Biochemist: This nanobody covers a patch where two helices, a strand and their connecting loops meet on a bacterial DUF3870 domain-containing protein. The patch mixes greasy side chains with acidic and basic ones. These are the two starting chains, each numbered straight through from its first residue.
Target, DUF3870 domain-containing protein: MKEIKTVYFISYAKLPNNTSAGALLDYIGLGLYIDYQSGMIEDVAITLLTDEAKLYLKDLMVGFNLHERPLDELVQRIEFHYHGMSQKAIIVVLKAVYERYCHWKKENPTI
Starting nanobody: DVQLQESGGGLVQAGGSLRLSCAASGSVFSMDSMGWWRQAPGKEREFVARIIRNGYISLADSVKGRFTISIDSAENTLALQMNRLKPEDTAVYYCFAVDRGPYWGQGTQVTVSS

Structure prediction before any mutation:
């Protein structure tokens, strides 16, 4: 019988002043649903305003394996394929979420 | 780069079934994710289904209980089984895959008549 193996980590970063999201909100939220046994990203939550940007970023991130591959590969994927004004903020938040996940894993080595 | 080719589209009466297939030039098991999107005339693209390597499946609410996504290891294809089709399912269906970056197929037309 398999136990629930998904954890959720979310962080926020400040948006650049000259974006549409920056004009309405001061920050962007990025949350990752992670299978902590395999390291796979199962889903992504984003507080961006446009549905198109959310859908595109989900396509880039869901299925990436945080245990098997360095995060820089996902960062480079976003840098190359997503050219929105929020790109830098998304990368900052992604790194913050990753660091929190890695810390949590270190504190819980038996899982 | 990965090349994707859809097949199985066509015309079907409401209540009928179709099975779409998507062949990939690389192994379907090496992809981070694979899935299907659709676009009806005059509408935005709509997510349909996604599967990732650990077997986790995501389905749009509008197709839950009617559509099934799977990987056929013998054929090295992604499949979408579409049952109890409705006229609202009429769209061009696109296969997608993500490895290093996103790849899209050319699309296959599905038309559901009343």
């Amino acid at each position: 019988m398999k136990e629930i193996k998904t954890v959720y980590f979310i962080s926020y970063a400040k948006l650049p002043n000259n974006t549409s999201a920056g004009a309405l909100l001061d920050y962007i939220g990025l949350g990752l649903y992670i299978d902590y046994q395999s390291g796979m990203i199962e889903d992504v939550a984003i507080t961006l305003l446009t549905d198109e940007a959310k859908l595109y970023l989900k396509d880039l991130m869901v299925g990436f394996n945080l245990h098997e591959r360095p995060l820089d590969e996902l960062v480079q994927r976003i840098e190359f394929h997503y050219h929105g004004m929020s790109q830098k903020a998304i990368i900052v938040v992604l790194k913050a979420v990753y660091e929190r996940y890695c810390h949590w894993k270190k504190e819980n080595p038996t899982i | 780069d990965v090349q994707l080719q859809e097949s199985g589209g066509g015309l079907v009466q409401a209540g009928g079934s179709l099975r779409l297939s998507c062949a990939a030039s690389g192994s379907v098991f090496s992809m981070d994710s694979m899935g299907w999107w659709r676009q009806a005339p005059g509408k935005e693209r709509e997510f349909v289904a996604r599967i990732i390597r650990n077997g986790y499946i995501s389905l749009a609410d509008s197709v839950k209980g009617r559509f099934t996504i799977s990987i056929d290891s013998a054929e090295n294809t992604l499949a979408l089984q579409m049952n109890r089709l409705k006229p609202e399912d009429t769209a061009v269906y696109y296969c997608f895959a993500v490895d290093r970056g996103p790849y899209w197929g050319q699309g296959t037309q599905v038309t559901v008549s009343s």
Which residues meet?

Structural biologist: On the nanobody, CDR1 Asp32 forms salt bridges with the target's Arg69 and Arg77. CDR2 Arg50 pairs with target Asp59, while CDR2 Ile52 packs on target Met40, Glu42, Val62 and Gly63. CDR3 runs along target Arg77, Leu60 and His81, and framework Trp37 packs on target Leu55 and Asp59. None of these proteins has been made or assayed; the structures and the binding effects are all computed.

Biochemist: Start with CDR2 Arg53 and CDR3 Asp99. If R53N + D99S were adopted, would it be worth keeping for binding purposes?

Structural biologist: No, predicted binding declines badly with it, and the starting design remains the template. Arg53 packs on target Met40 and forms a salt bridge with target Glu68; Asp99 makes a backbone hydrogen bond to target Arg77. The variant has no dependable modelled placement. Asn is neutral, so losing the charge pair with Glu68 may contribute, but the mutations aren't separated.

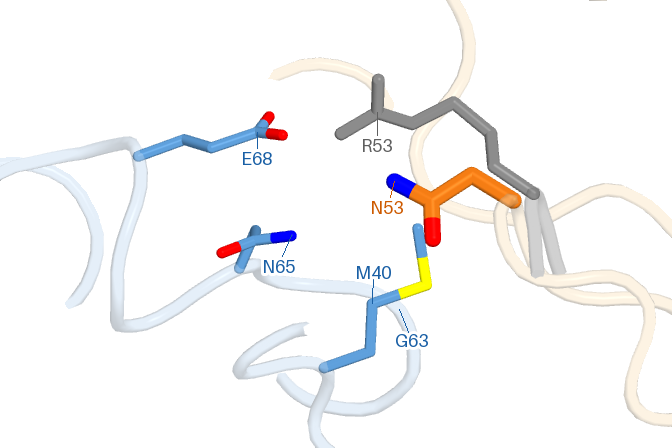
R53N laid onto the template's pose, with the old side chain gray, the new one orange and target Met40, Gly63, Asn65 and Glu68 blue. Each close-up shows one of several predicted models, with close polar atoms joined by dashes; the text counts only contacts that most of the models share.

Biochemist: Assume I52T + D99S were introduced, in CDR2 and CDR3. Is binding to the target predicted to drop?

Structural biologist: Yes, it's predicted to drop a long way, so the template stands. Ile52 lies against target Met40, Glu42, Val62 and Gly63, and Asp99 again supplies its backbone bond to target Arg77. Thr is smaller and more polar than Ile, which probably costs some greasy cover. Without a trustworthy pose, the contacts can't say which mutation matters more.

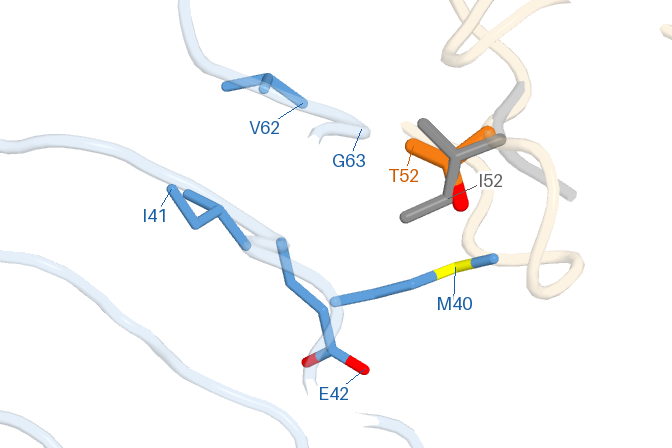
I52T laid onto the template's pose, beside target Met40, Ile41, Glu42, Val62 and Gly63.

Biochemist: Is I52R + V98H, again pairing CDR2 with CDR3, expected to be affinity-enhancing or affinity-reducing?

Structural biologist: Expected to be strongly reducing; the template is unchanged. Ile52 has the packing just described, and Val98 packs on target Arg77. Arg at 52 brings bulk and charge to a spot filled by a nonpolar side chain, a likely handicap. The model gives no reliable new contacts, and V98H could share the blame.

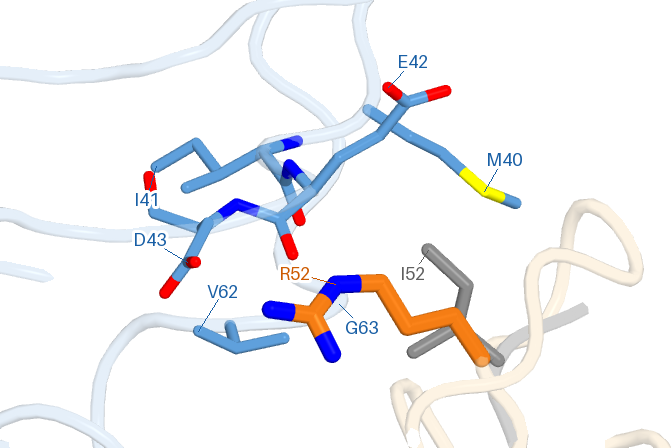
I52R laid onto the template's pose, with target Met40, Ile41, Glu42, Asp43, Val62 and Gly63.

Biochemist: Comment on whether I52A + G101R favours or disfavours binding to the target.

Structural biologist: It disfavours binding in the prediction, plainly though less severely, and the template is kept. Ala leaves far less side chain than Ile to cover target Met40 and Val62. CDR3 Gly101 only grazes target Arg77 and His81. Arg there puts positive charge near Arg77, which may be unfavourable, but the variant's own contacts are too uncertain to confirm it.

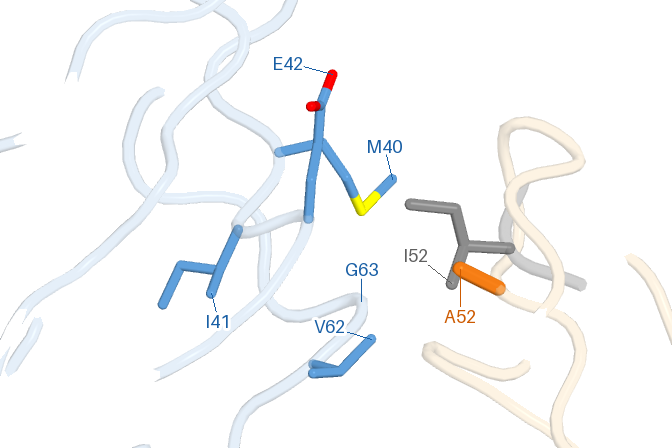
I52A beside target Met40, Ile41, Glu42, Val62 and Gly63.

Biochemist: Next, CDR1 Asp32 and CDR3 Arg100. If D32E + R100T were adopted, would it be worth keeping for binding purposes?

Structural biologist: No, predicted binding falls heavily, and the template holds. Asp32 packs on target Gly63 and bridges to target Arg69 and Arg77; Arg100 gives a backbone hydrogen bond to Arg77. Glu keeps the negative charge but is longer, so it may fit this spot less well. That is tentative, as the modelled complex is unsettled and R100T comes along too.

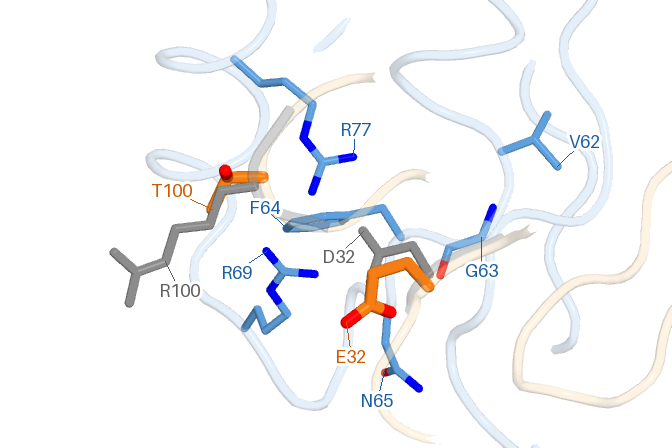
D32E and R100T laid onto the template's pose, near target Val62, Gly63, Phe64, Asn65, Arg69 and Arg77.

Biochemist: Assume S33N + I52T were introduced, in CDR1 and CDR2. Is binding to the target predicted to drop?

Structural biologist: No, it's predicted to rise, so both mutations enter the template. Ser33 makes only slight contact with target Asp59 and Val62; the Asn33 side chain hydrogen-bonds to the backbone of both. Thr52 keeps Met40 but gives up Glu42, Val62 and Gly63, and binder Asn54 loses its hydrogen bond to Glu42. The new polar contacts at 33 probably outweigh those losses. The same I52T fares badly beside D99S, so its partner matters.

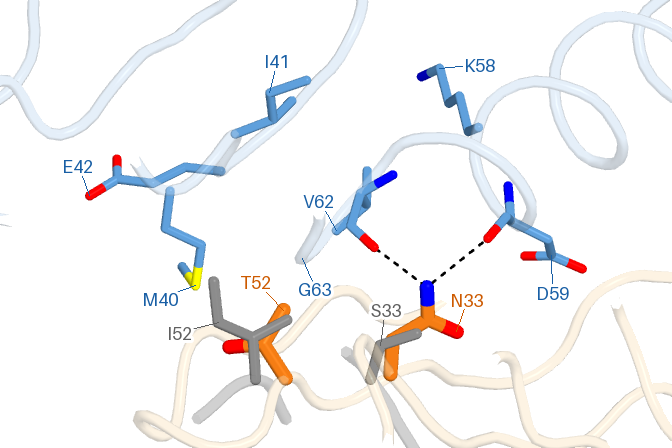
S33N and I52T with target Met40, Ile41, Glu42, Lys58, Asp59, Val62 and Gly63.

Biochemist: Is Y56S + D99N, in CDR2 and CDR3, expected to be affinity-enhancing or affinity-reducing?

Structural biologist: Expected to be severely reducing, and the template carries on as it was. Tyr56 packs on target Glu42 and Asp43, while Asp99 bonds through its backbone to target Arg77. Ser is much smaller than Tyr and likely leaves the acidic pair uncovered. The model doesn't resolve where the variant sits, and D99N isn't tested alone.

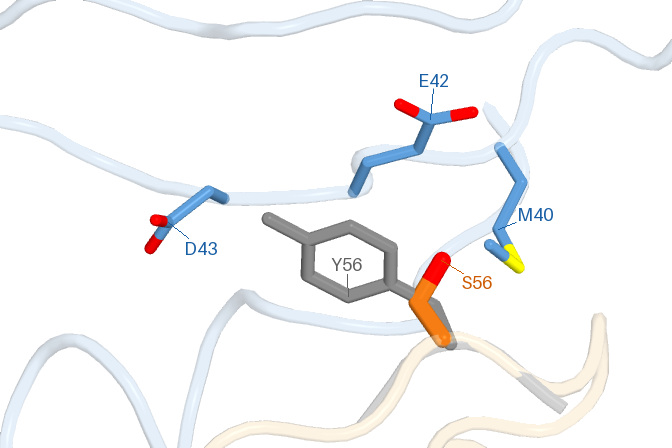
Y56S laid onto the template's pose, facing target Met40, Glu42 and Asp43.

Biochemist: Comment on whether T52V + D99F favours or disfavours binding to the target.

Structural biologist: It disfavours binding, by a plain predicted margin, so Thr52 and Asp99 stay. This time the pose is readable. Val52 packs on target Val62 instead of Met40, and Phe99 keeps the backbone hydrogen bond to target Arg77. One contact is swapped and the other survives, so the contacts don't explain the decline.

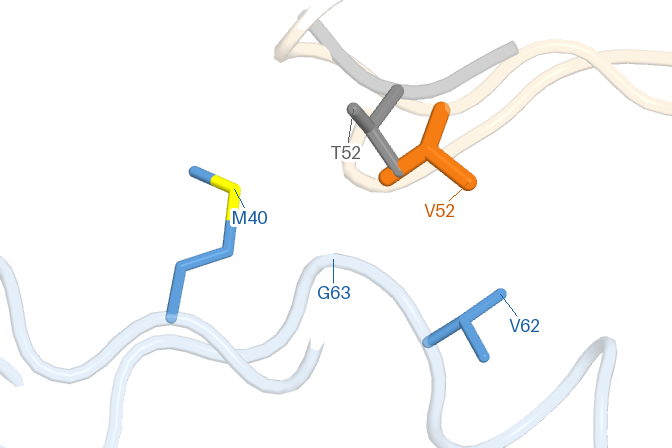
T52V beside target Met40, Val62 and Gly63.

Biochemist: Now CDR2 Thr52 with CDR3 Phe96. If T52K + F96I were adopted, would it be worth keeping for binding purposes?

Structural biologist: No, a large loss of binding is predicted, and the template remains. Thr52 packs on target Met40, and Phe96 packs on target Asp59. Ile is nonpolar like Phe but lacks the aromatic ring, which may be what Asp59's neighbourhood misses. Lys52 adds length and charge, and with no stable placement the two effects can't be split.

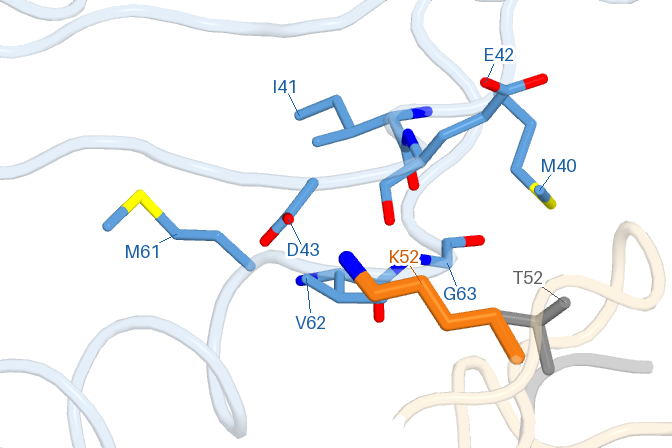
T52K laid onto the template's pose, near target Met40, Ile41, Glu42, Asp43, Met61, Val62 and Gly63.

Biochemist: Assume R53K + P102K were introduced, in CDR2 and CDR3. Is binding to the target predicted to drop?

Structural biologist: No, it's predicted to rise, and both lysines join the template. Pro102 packs on target Leu60 and His81. Lys102 keeps those, adds Tyr56 and Asp59, forms a salt bridge with Asp59 and makes a backbone hydrogen bond to His81. Position 53 has little contact before and none that lasts after. The new charge pair at 102 is the likelier source of the gain, even though Arg100 loses its backbone bond to target Arg77.

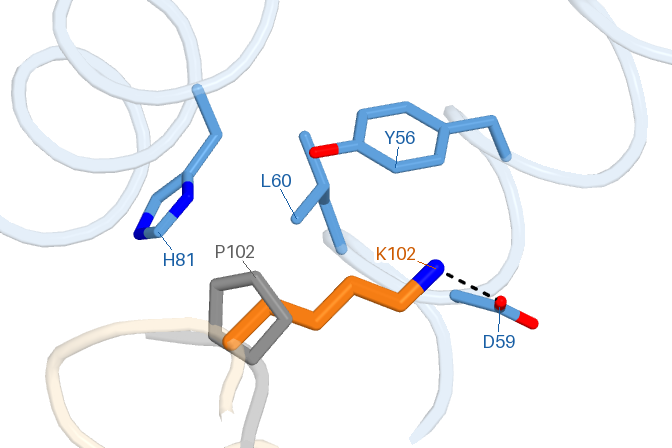
P102K with target Tyr56, Asp59, Leu60 and His81.

Biochemist: Is Y56F + K102P expected to be affinity-enhancing or affinity-reducing?

Structural biologist: Expected to be reducing, by a wide margin; the template keeps Tyr56 and Lys102. Binder Tyr56 now packs on target Lys2 and Glu42 and hydrogen-bonds to Lys2. Phe lacks the hydroxyl, and Pro102 has no charge to pair with target Asp59. Losing that salt bridge plausibly hurts, but the shares are unknown and the modelled interface is not dependable.

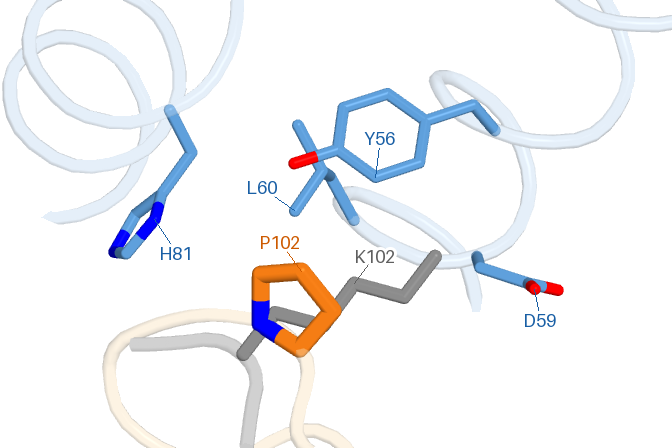
K102P beside target Tyr56, Asp59, Leu60 and His81.

Biochemist: Comment on whether D99T + G101L, both in CDR3, favours or disfavours binding to the target.

Structural biologist: It strongly disfavours binding in the prediction, so neither mutation is carried forward. Asp99 provides a backbone hydrogen bond to target Arg77, and Gly101 lies near Arg77 and His81 with little contact. The model finds no secure arrangement for the pair, and the template's contacts don't explain why.

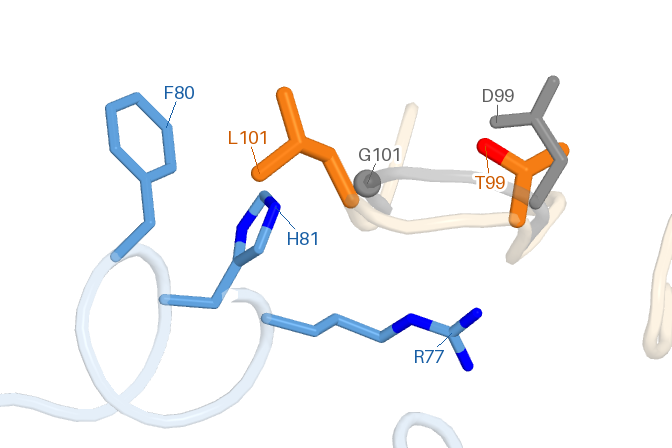
D99T and G101L laid onto the template's pose, with target Arg77, Phe80 and His81.

Biochemist: Consider CDR1 Asn33 and CDR3 Gly101. If N33D + G101R were adopted, would it be worth keeping for binding purposes?

Structural biologist: No, predicted binding drops sharply, and the template is retained. The Asn33 side chain hydrogen-bonds to the backbone of target Asp59 and Val62. Asp is similar in size but negative, so it may be repelled by Asp59. G101R also accompanies an earlier loss, and no credible pose separates the two.

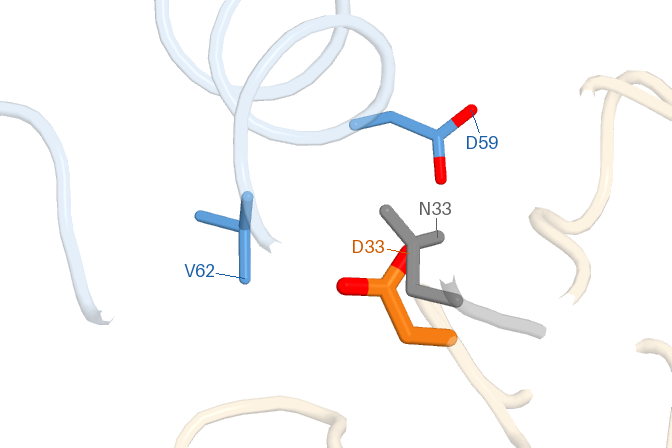
N33D beside target Asp59 and Val62.

Biochemist: Assume Y56R + D99T were introduced, in CDR2 and CDR3. Is binding to the target predicted to drop?

Structural biologist: No, it's predicted to rise, and the template takes both. Tyr56 leaves target Lys2, and Arg56 packs on target Glu42 and forms a salt bridge with it. Thr99 preserves the backbone hydrogen bond to target Arg77. Opposite charges at 56 and Glu42 probably help, though D99T isn't isolated.

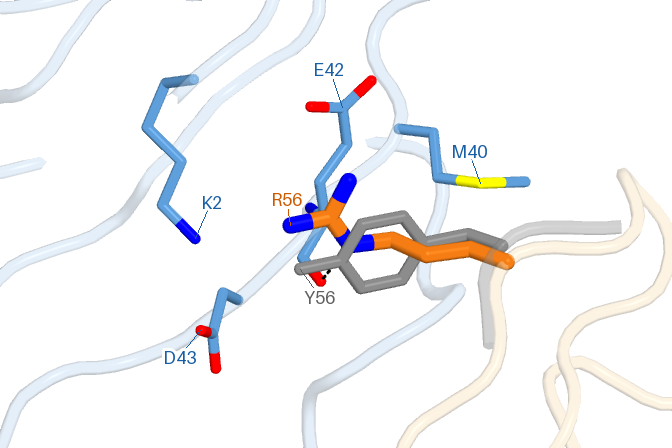
Y56R near target Lys2, Met40, Glu42 and Asp43.

Biochemist: Is F96L + V98P, within CDR3, expected to be affinity-enhancing or affinity-reducing?

Structural biologist: Expected to be markedly reducing; the template is untouched. Phe96 packs on target Asp59 and Val98 on target Arg77. Leu, like Ile before it, is greasy but not aromatic, which again hints that the ring matters. V98P is an equal suspect, and the variant's contacts remain undefined.

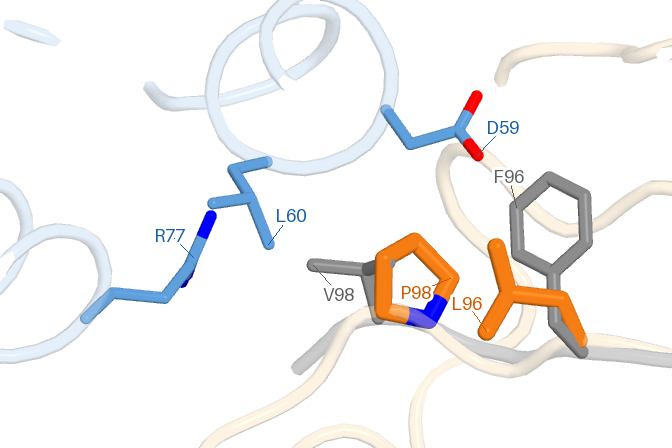
F96L and V98P laid onto the template's pose, with target Asp59, Leu60 and Arg77.

Biochemist: Comment on whether D32G + R56T, in CDR1 and CDR2, favours or disfavours binding to the target.

Structural biologist: It disfavours binding, with a large predicted loss, so Asp32 and Arg56 remain. Asp32 bridges to target Arg69 and Arg77, and Arg56 to target Glu42. Gly and Thr carry no charge, so both sets of salt bridges must go, a likely reason for the fall. Their separate costs are unknown.

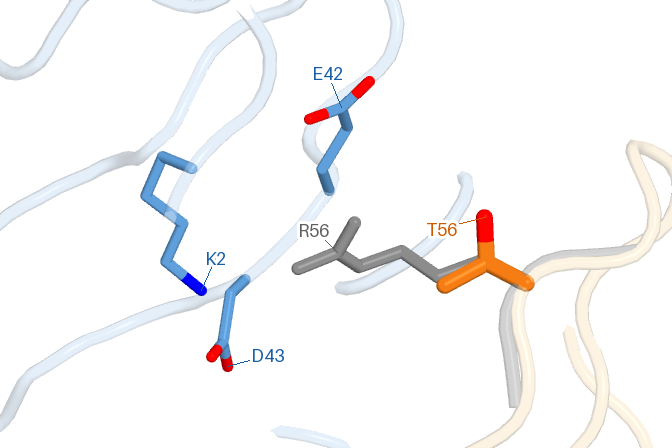
R56T laid onto the template's pose, facing target Lys2, Glu42 and Asp43.

Biochemist: Turn to CDR1 Phe29 and CDR3 Gly101. If F29S + G101L were adopted, would it be worth keeping for binding purposes?

Structural biologist: Yes, predicted binding improves with it, and both mutations are kept. Position 29 has no lasting target contact before or after. Leu101 packs on target Phe80 and His81, where Gly101 offers almost nothing, and this added greasy surface probably helps. Arg100 regains its backbone bond to target Arg77, while Lys102 gives up Tyr56.

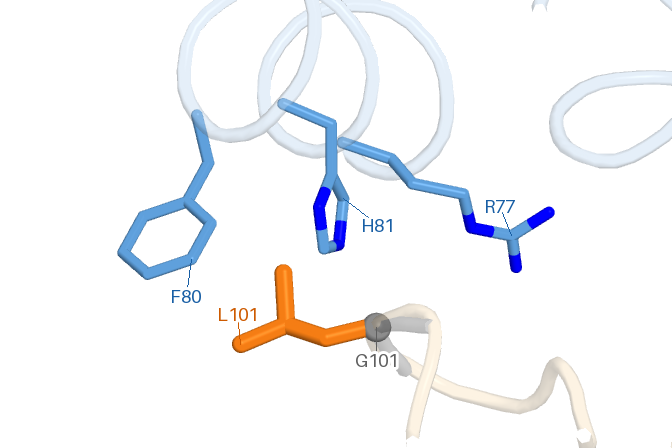
G101L with target Arg77, Phe80 and His81.

Biochemist: Which sequence stands at the end?

Structural biologist: This last template is the best overall, with far stronger predicted binding than the starting design. It carries F29S + S33N + I52T + R53K + Y56R + D99T + G101L + P102K.
Final nanobody: DVQLQESGGGLVQAGGSLRLSCAASGSVSSMDNMGWWRQAPGKEREFVARITKNGRISLADSVKGRFTISIDSAENTLALQMNRLKPEDTAVYYCFAVTRLKYWGQGTQVTVSS

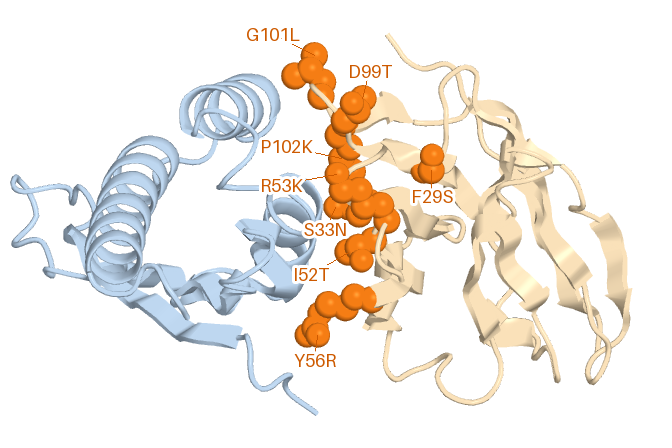
The whole final complex, with the target pale blue, the nanobody pale orange and the side chains that differ from the start as orange spheres.

Biochemist: So what does this target want from a binder?

Structural biologist: The predictions favor charges matched to the target's own. Keep an acid at 32 for target Arg69 and Arg77, specifically Asp, since both D32E and D32G sit in losing pairs. Place bases at 50 and 102 for Asp59, and at 56 for Glu42. Asn suits 33, where its side chain reaches target backbone; Asp there looks risky.

Keep Phe96 on Asp59 and Val98 on Arg77, as every replacement tried there belongs to a losing pair. Leu at 101 covers Phe80 and His81, whereas Arg appears only in losses. Thr works at 52 alongside Asn33, but Ala, Val, Lys and Arg all come with declines.

Some doubt remains. At 99, Thr is accepted beside Arg56, while Ser, Asn and Phe are not accepted in the pairs tried. D99T and G101L fail together when 56 is Tyr, yet both sit in the final design, so context counts. Every variant changes two residues, so these are leanings rather than proofs for single positions.